The target was a MutT/nudix family protein from Pseudomonadota.

Target sequence: MRNYLWQIKKIILSLLGHKTVGARALVINDNKVLLVKHSYTPGWYTIGGAVEKGETPVEAVQRELFEEVGVKCLTLPKLFSVYHNHREKRDDYVVFYLVDKFEKEWVSSDEILDAQWFELQALPHDISPATQRRIDEYIGTRMVDERW

Starting binder sequence: MSPFGRMLAMLIASYLRLRGLGAEYESIRQDVKAAEAAGDKDAARVARQAKSRVKSQMRKLRQFLYPLFLSDN

Predicted starting complex, target first:
Amino acid sequence: MRNYLWQIKKIILSLLGHKTVGARALVINDNKVLLVKHSYTPGWYTIGGAVEKGETPVEAVQRELFEEVGVKCLTLPKLFSVYHNHREKRDDYVVFYLVDKFEKEWVSSDEILDAQWFELQALPHDISPATQRRIDEYIGTRMVDERW
Amino acid sequence: MSPFGRMLAMLIASYLRLRGLGAEYESIRQDVKAAEAAGDKDAARVARQAKSRVKSQMRKLRQFLYPLFLSDN
């Protein structure tokens, strides 16, 4: 791997990007949270995705909410915190928002298998650990971390 | 062609496909914006569905490529 293949690998990785920014939200209605199940990974997750060219993070989270689950924010999403997510040598930064005033309509998305409301006291046992941590921070039973 | 040549060709082809999907994604993004500005809800819905399919294709290709290149060596 110290030969031409290593050099080609480095070039391709730089073109694929090595730092990313995502925006995600906790969508709350009364004592319930909206979570999604993706086609490509098991478990229940918050809603969000990558910040696209020319977007602010708050624009990205509004777009993702509508595209994935049909949530139209009626007020500007409230910034909750920013997290670092280190996955297999890649740096990903998550700008995390709270949304509690919205309208919802039906949408379809290729990567969303299901979207369900869960009581904050009755979360699914297959919830992603990062999603559990964010809900605990929202409720106040965990101090807001800097790690996703 | 040598084994290294075949691997290089595959990696370059995969990169070019990912770039092509990225350009297609951006074009569809603009179609969504245009349909929304025109108030054409059906055109916007169709364009968003196309965008979602391209996004899924890009994710699958990145998932194929990342393990080849995220090791420590």

All structures and binding effects described here came from computation, and none was measured.

## Trial 1: p.Phe4Trp/p.Leu68Glu

The double mutation p.Phe4Trp/p.Leu68Glu left predicted binding essentially unchanged, so the starting design remained the baseline, the best design so far. In binder helix 1, Phe4 had rested against target Leu5, whereas the larger tryptophan met target Ile8. In helix 2, Leu68 had made a backbone hydrogen bond to target Lys9; the glutamate instead lay against target Trp6 and the similarly charged Glu88. The binder shifted, and its Phe69 left target Lys9 and Ile12 for Arg90. Gains and losses may have cancelled.

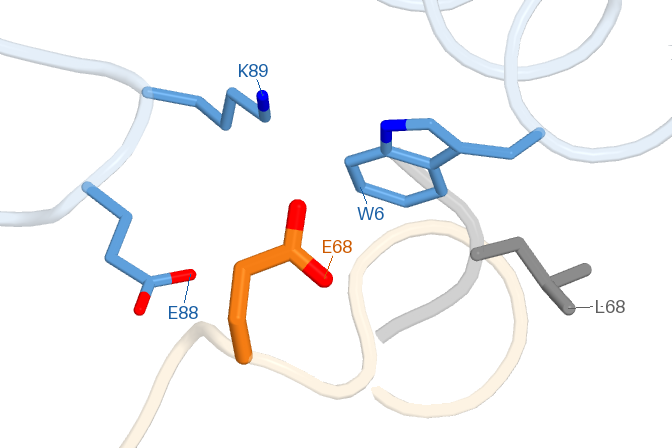
The p.Leu68Glu site with the old binder laid onto the new pose, showing the old side chain in gray, the new one in orange, and target Trp6, Glu88 and Lys89 in blue. Only one of the repeated predictions is pictured each time, with dashes for its possible hydrogen bonds; a bond that most other predictions lack is treated as absent in the text.

## Trial 2: p.Lys51Arg

With p.Lys51Arg, the design came out behind the baseline in the prediction. Binder Lys51, in helix 2, had formed a salt bridge with target Glu67 while lying close to the positive target Arg63. The variant could not be placed reliably on the target, so its contacts were unknown. Arginine preserved the charge, but its broader guanidinium group may have been harder to accommodate beside another arginine.

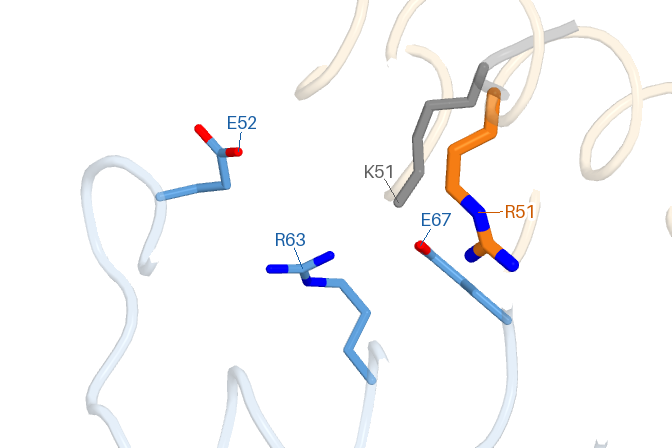
Binder mutation p.Lys51Arg with target Glu52, Arg63 and Glu67.

## Trial 3: p.Ser52Arg/p.Leu68Arg

The helix 2 pair p.Ser52Arg/p.Leu68Arg was inferior by the score. In the baseline, binder Ser52 hydrogen-bonded to the backbone of target Asp110, and the backbone of binder Leu68 bonded to target Lys9. No dependable arrangement emerged for the variant. A long arginine might not have fitted where serine approached the target's main chain, but either mutation could have been responsible.

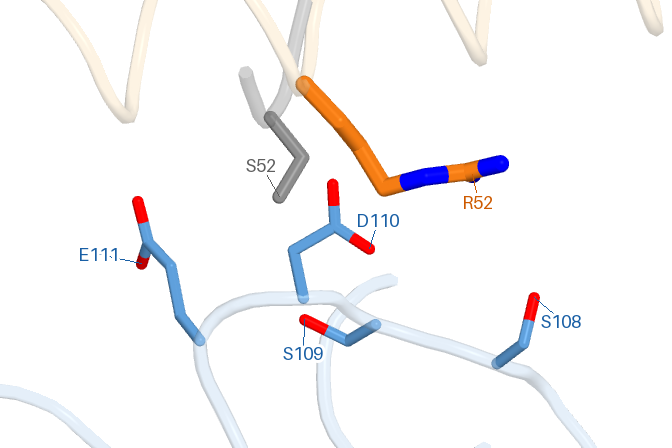
Binder mutation p.Ser52Arg with target Ser108, Ser109, Asp110 and Glu111.

## Trial 4: p.Phe69Leu

The mutation p.Phe69Leu was predicted to stabilize the complex and entered the baseline. Near the end of binder helix 2, leucine touched the same target residues as phenylalanine had: Lys9, Ile12 and Leu13. Binder Leu11 also gained contact with target Lys9. The smaller side chain, still hydrophobic, plausibly let both binder helices settle against this target helix.

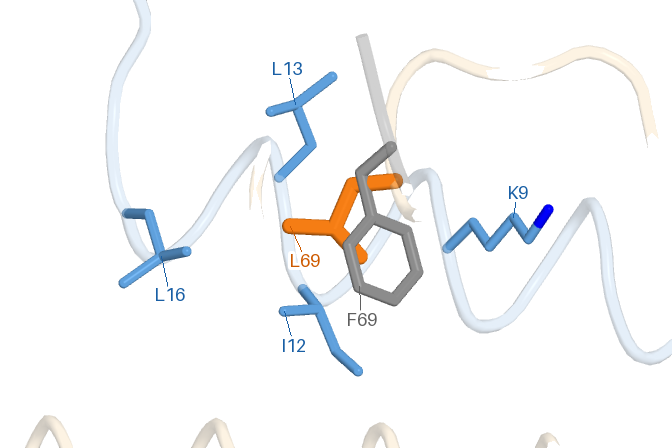
Binder mutation p.Phe69Leu with target Lys9, Ile12, Leu13 and Leu16.

## Trial 5: p.Lys55Arg/p.Arg59Lys

Predicted binding was reduced by p.Lys55Arg/p.Arg59Lys, an exchange of basic residues in helix 2. Binder Lys55 had formed salt bridges with target Glu64 and Glu68. Arginine kept these and added target Glu111, but also approached the positive target Arg63. Binder Lys59 retained the old arginine's contacts with target Tyr40 and Glu111 and added a hydrogen bond to the tyrosine. Repulsion or the cost of burying polar groups may have outweighed the added bonds, although the mutations were not tested separately.

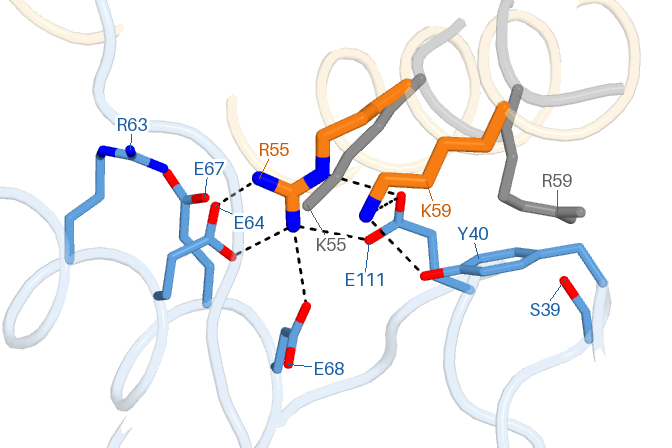
Binder mutations p.Lys55Arg/p.Arg59Lys with target Tyr40, Arg63, Glu64, Glu68 and Glu111.

## Trial 6: p.Leu8Ala

Shortening a helix 1 side chain through p.Leu8Ala gave a design that was superior by the score and became the baseline. Leucine had pressed against target Leu5 and Ile8, which alanine only grazed. However, binder Ile12 now reached target Ile8, and binder Ser56 gained a hydrogen bond to target Glu111. Removing bulk apparently allowed a better fit elsewhere, a reminder that a residue in contact can also be in the way.

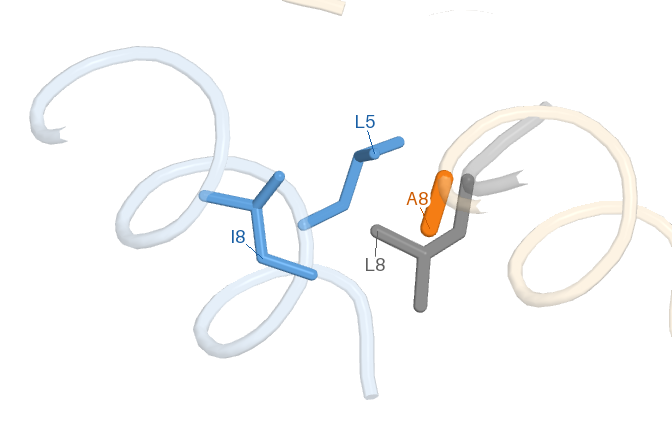
Binder mutation p.Leu8Ala with target Leu5 and Ile8.

## Trial 7: p.Leu11Tyr

The mutation p.Leu11Tyr was predicted to destabilize the complex. Binder Leu11, in helix 1, had lain against target Lys9. Tyrosine kept that contact and extended to target Leu5, but the hydrogen bond between binder Ser56 and target Glu111 disappeared. The ring may have acted as a wedge, disturbing another part of the interface.

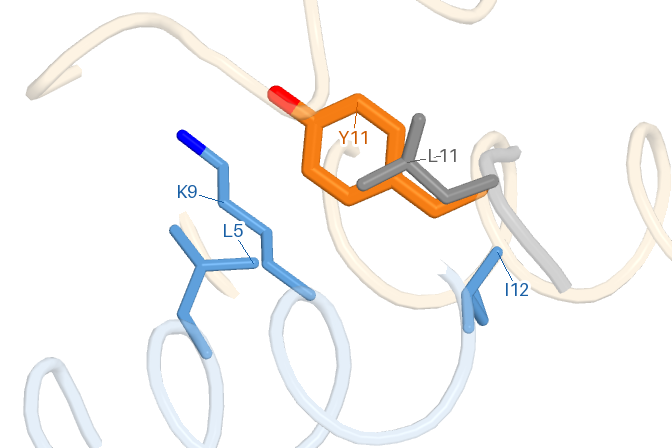
Binder mutation p.Leu11Tyr with target Leu5, Lys9 and Ile12.

## Trial 8: p.Tyr25Ile/p.Gln63Trp

The prediction put p.Tyr25Ile/p.Gln63Trp behind the baseline. In helix 1, binder Tyr25 had both leaned on target Glu52 and hydrogen-bonded to it; isoleucine, shorter and without a hydroxyl, found no lasting partner. In helix 2, Trp63 lay against target Tyr40, which glutamine had scarcely reached. Meanwhile, binder Ser52 lost its bond to the backbone of target Asp110, and binder Ser56 parted from target Glu111. The new aromatic contact seemingly did not repay these losses, though neither mutation could be blamed alone.

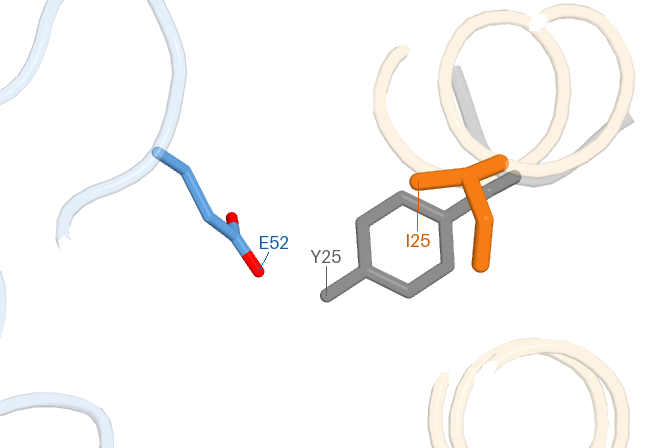
Binder mutation p.Tyr25Ile with target Glu52.

## Trial 9: p.Leu68Asp

Predicted binding was greatly reduced by p.Leu68Asp. The backbone hydrogen bond from this helix 2 position to target Lys9 was lost as the binder adopted a different pose. Aspartate instead hydrogen-bonded with target Arg87 and the backbone of Glu88, and formed a salt bridge with target Arg90. These contacts belonged to another arrangement and were not simple additions. Since glutamate had been tolerated alongside p.Phe4Trp in an earlier baseline, aspartate's shorter reach or poorer helix propensity may have mattered more than its charge.

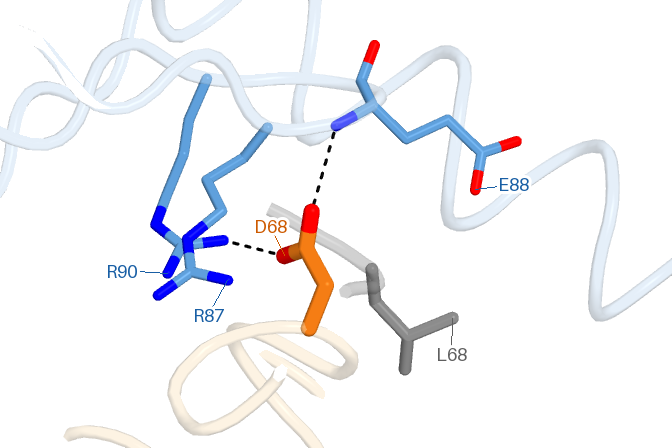
Binder mutation p.Leu68Asp with target Arg87, Glu88 and Arg90, the old binder superimposed on the new pose.

## Trial 10: p.Tyr15Val

The variant carrying p.Tyr15Val was inferior to the baseline by the score. From binder helix 1, the tyrosine ring had spanned target Ile12, Leu15 and Leu16. Valine reached only Ile12, probably leaving too much of this hydrophobic patch uncovered.

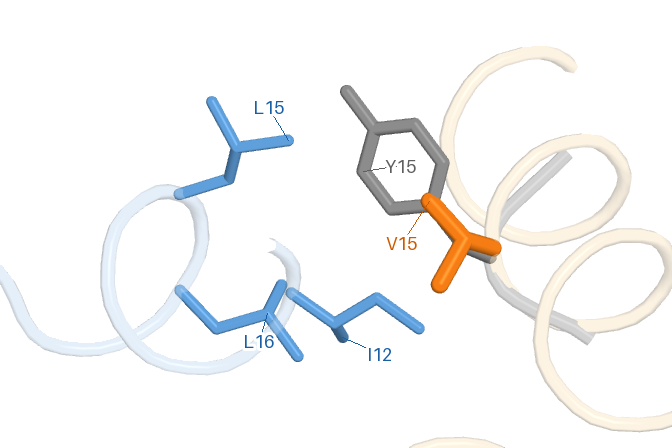
Binder mutation p.Tyr15Val with target Ile12, Leu15 and Leu16.

## Trial 11: p.Tyr15Trp

A larger ring at the same position, p.Tyr15Trp, also came out behind in the prediction. Tryptophan preserved the contacts with target Ile12, Leu15 and Leu16, but binder Ser56 lost its hydrogen bond to target Glu111. Together with the valine result, this suggested that tyrosine was large enough to cover the patch without disturbing the fit elsewhere.

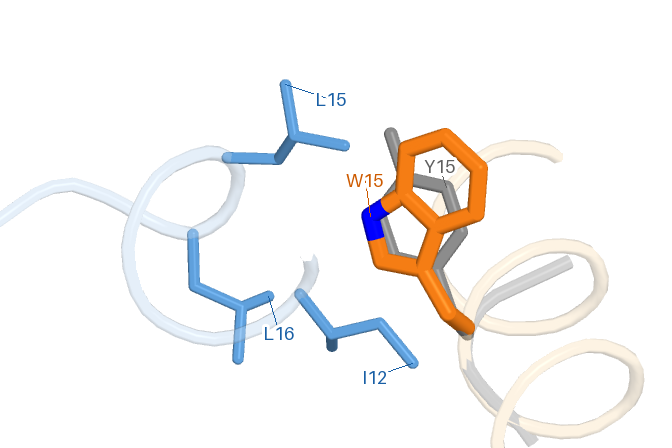
Binder mutation p.Tyr15Trp with target Ile12, Leu15 and Leu16.

## Trial 12: p.Leu11Glu/p.Tyr66Gln

The combination p.Leu11Glu/p.Tyr66Gln was predicted to destabilize the complex severely. Binder Leu11 had touched target Lys9, while binder Tyr66, in helix 2, had covered target Leu13, Leu16 and Arg90. The variant's placement was too uncertain for new contacts to be read. Lost hydrophobic packing was a reasonable explanation, but each mutation's share remained unknown.

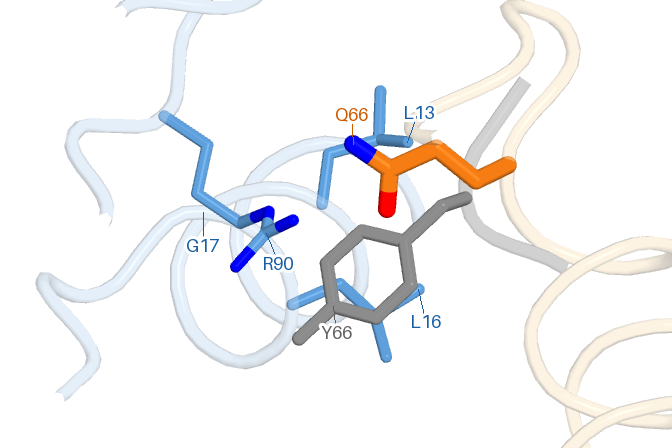
Binder mutation p.Tyr66Gln with target Leu13, Leu16, Gly17 and Arg90.

## Trial 13: p.Ser56Val/p.Arg59Ile

With p.Ser56Val/p.Arg59Ile, predicted binding improved, and both helix 2 mutations were carried forward. Valine gave up serine's hydrogen bond to target Glu111 and nestled against target Asp110 and Glu111. Isoleucine gave up arginine's salt bridge to that glutamate but stayed against target Tyr40. Nearby, binder Gln49 gained a hydrogen bond to target Ser108, binder Ser52 bonded to the backbone of target Glu111, and binder Lys55 came to rest against the same glutamate. Compact nonpolar side chains may together have seated these target loops more closely, leaving the polar bonding to their neighbours.

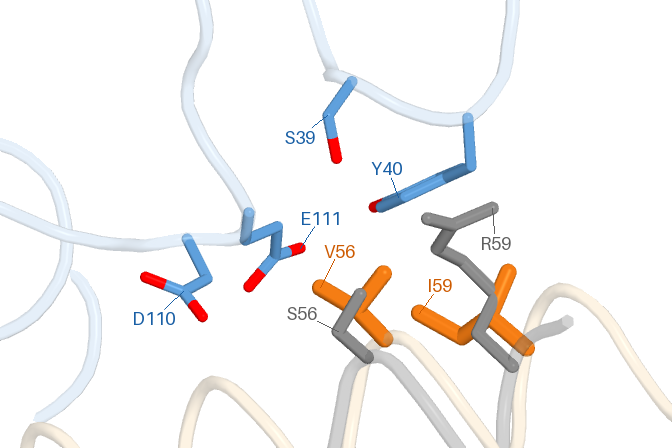
Binder mutations p.Ser56Val/p.Arg59Ile with target Ser39, Tyr40, Asp110 and Glu111.

## Trial 14: p.Val56Arg

The mutation p.Val56Arg fell far behind the new baseline in the prediction. Where valine had touched both target Asp110 and Glu111, arginine touched only Asp110 and formed no salt bridge. Binder Ser52 also lost its bond to the backbone of target Glu111. Both serine and valine had been accommodated here, so small size appeared to matter more than complementary charge.

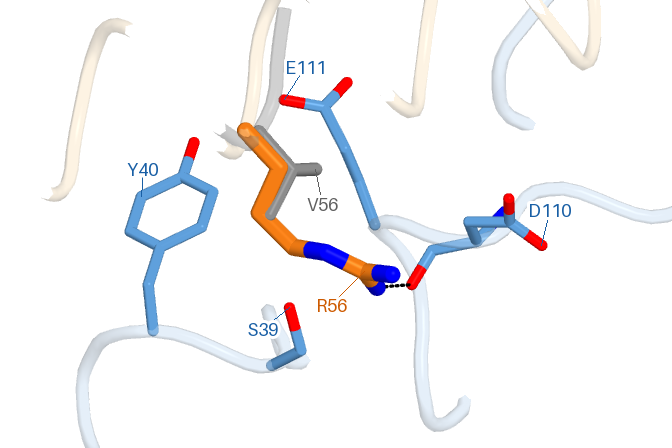
Binder mutation p.Val56Arg with target Ser39, Tyr40, Asp110 and Glu111.

## Trial 15: p.Met7Glu

By the score, p.Met7Glu was about level with the baseline, and it was not retained. In binder helix 1, glutamate kept methionine's contact with target Leu5 and added a salt bridge to target Lys9. The attraction may have been offset by the cost of stripping water from the charged groups.

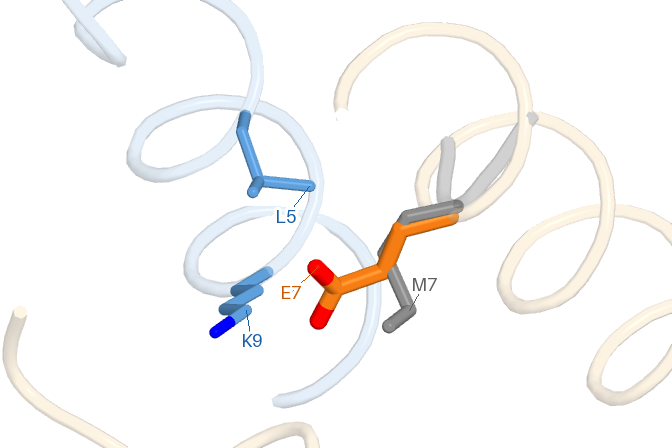
Binder mutation p.Met7Glu with target Leu5 and Lys9.

## Trial 16: p.Phe4Asp/p.Gly5Asp

The pair p.Phe4Asp/p.Gly5Asp came out ahead in the prediction and joined the baseline. At the start of binder helix 1, Phe4 had lain against target Arg2 and Leu5, while Gly5 had no persistent partner. Asp4 hydrogen-bonded to target Asn3 and touched target Tyr4 and Leu5. Both aspartates made backbone hydrogen bonds with that tyrosine, which also bonded to the Asp5 side chain and gained contact with binder Ala8. This network probably helped, as may the general preference for acidic residues at a helix's amino terminus, but the effects of the mutations were not separated.

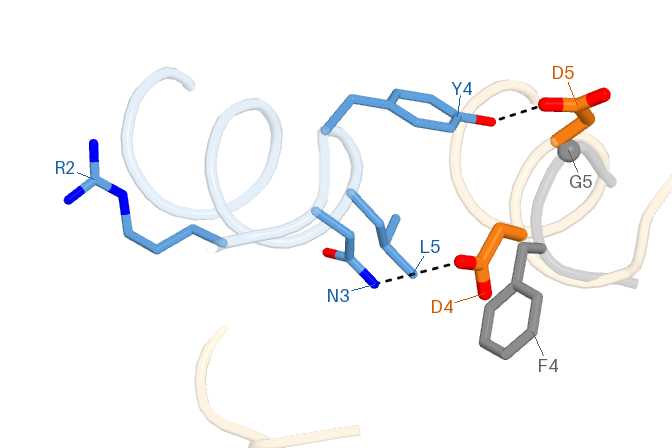
Binder mutations p.Phe4Asp/p.Gly5Asp with target Arg2, Asn3, Tyr4 and Leu5.

## The resulting design and the target's preferences

The best design of the series carried p.Phe4Asp/p.Gly5Asp/p.Leu8Ala/p.Ser56Val/p.Arg59Ile/p.Phe69Leu. It was far superior to the starting design by the score, and its interface was modelled with confidence.

Final binder sequence: MSPDDRMAAMLIASYLRLRGLGAEYESIRQDVKAAEAAGDKDAARVARQAKSRVKVQMIKLRQFLYPLLLSDN

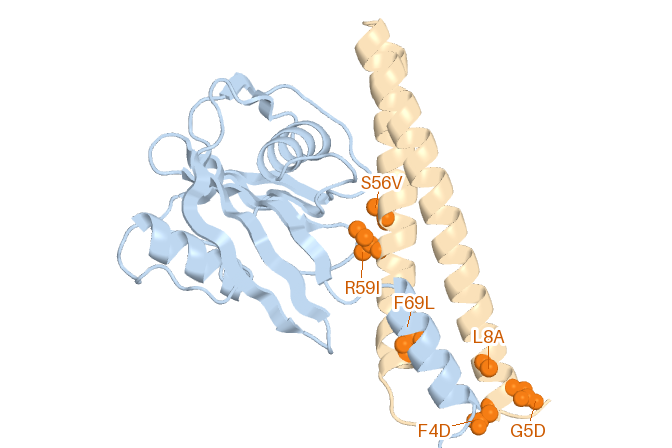
The whole final complex, with the target in pale blue, the binder in pale orange and side chains that differ from the start as orange spheres.

Along the target's amino-terminal helix, the predictions favored hydrophobic binder side chains of closely matched size: alanine at 8, leucine at 11 and 69, and tyrosine at 15, with Tyr66 and Leu68 retained. At the start of that helix, they favored binder Asp4 and Asp5 together as hydrogen-bonding partners for target Asn3 and Tyr4.

On the target's acidic surface, the favored design kept binder Tyr25 against target Glu52, and binder Lys51 and Lys55 in salt bridges with the target's glutamates. Beside the loops bearing target Tyr40, Asp110 and Glu111, the predictions preferred compact binder residues: Ser52 to bond with the backbone, and the nonpolar pair Val56 and Ile59 for packing.

Among single changes to the binder, the predictions argued against arginine at 51 or 56, aspartate at 68, tyrosine at 11, and valine or tryptophan at 15. Evidence against replacing binder Tyr25, Ser52, Lys55 or Tyr66 came only from paired mutations and was less certain. Overall, the predictions favored side chains that fitted the available space, and an added salt bridge or larger ring was not enough in itself.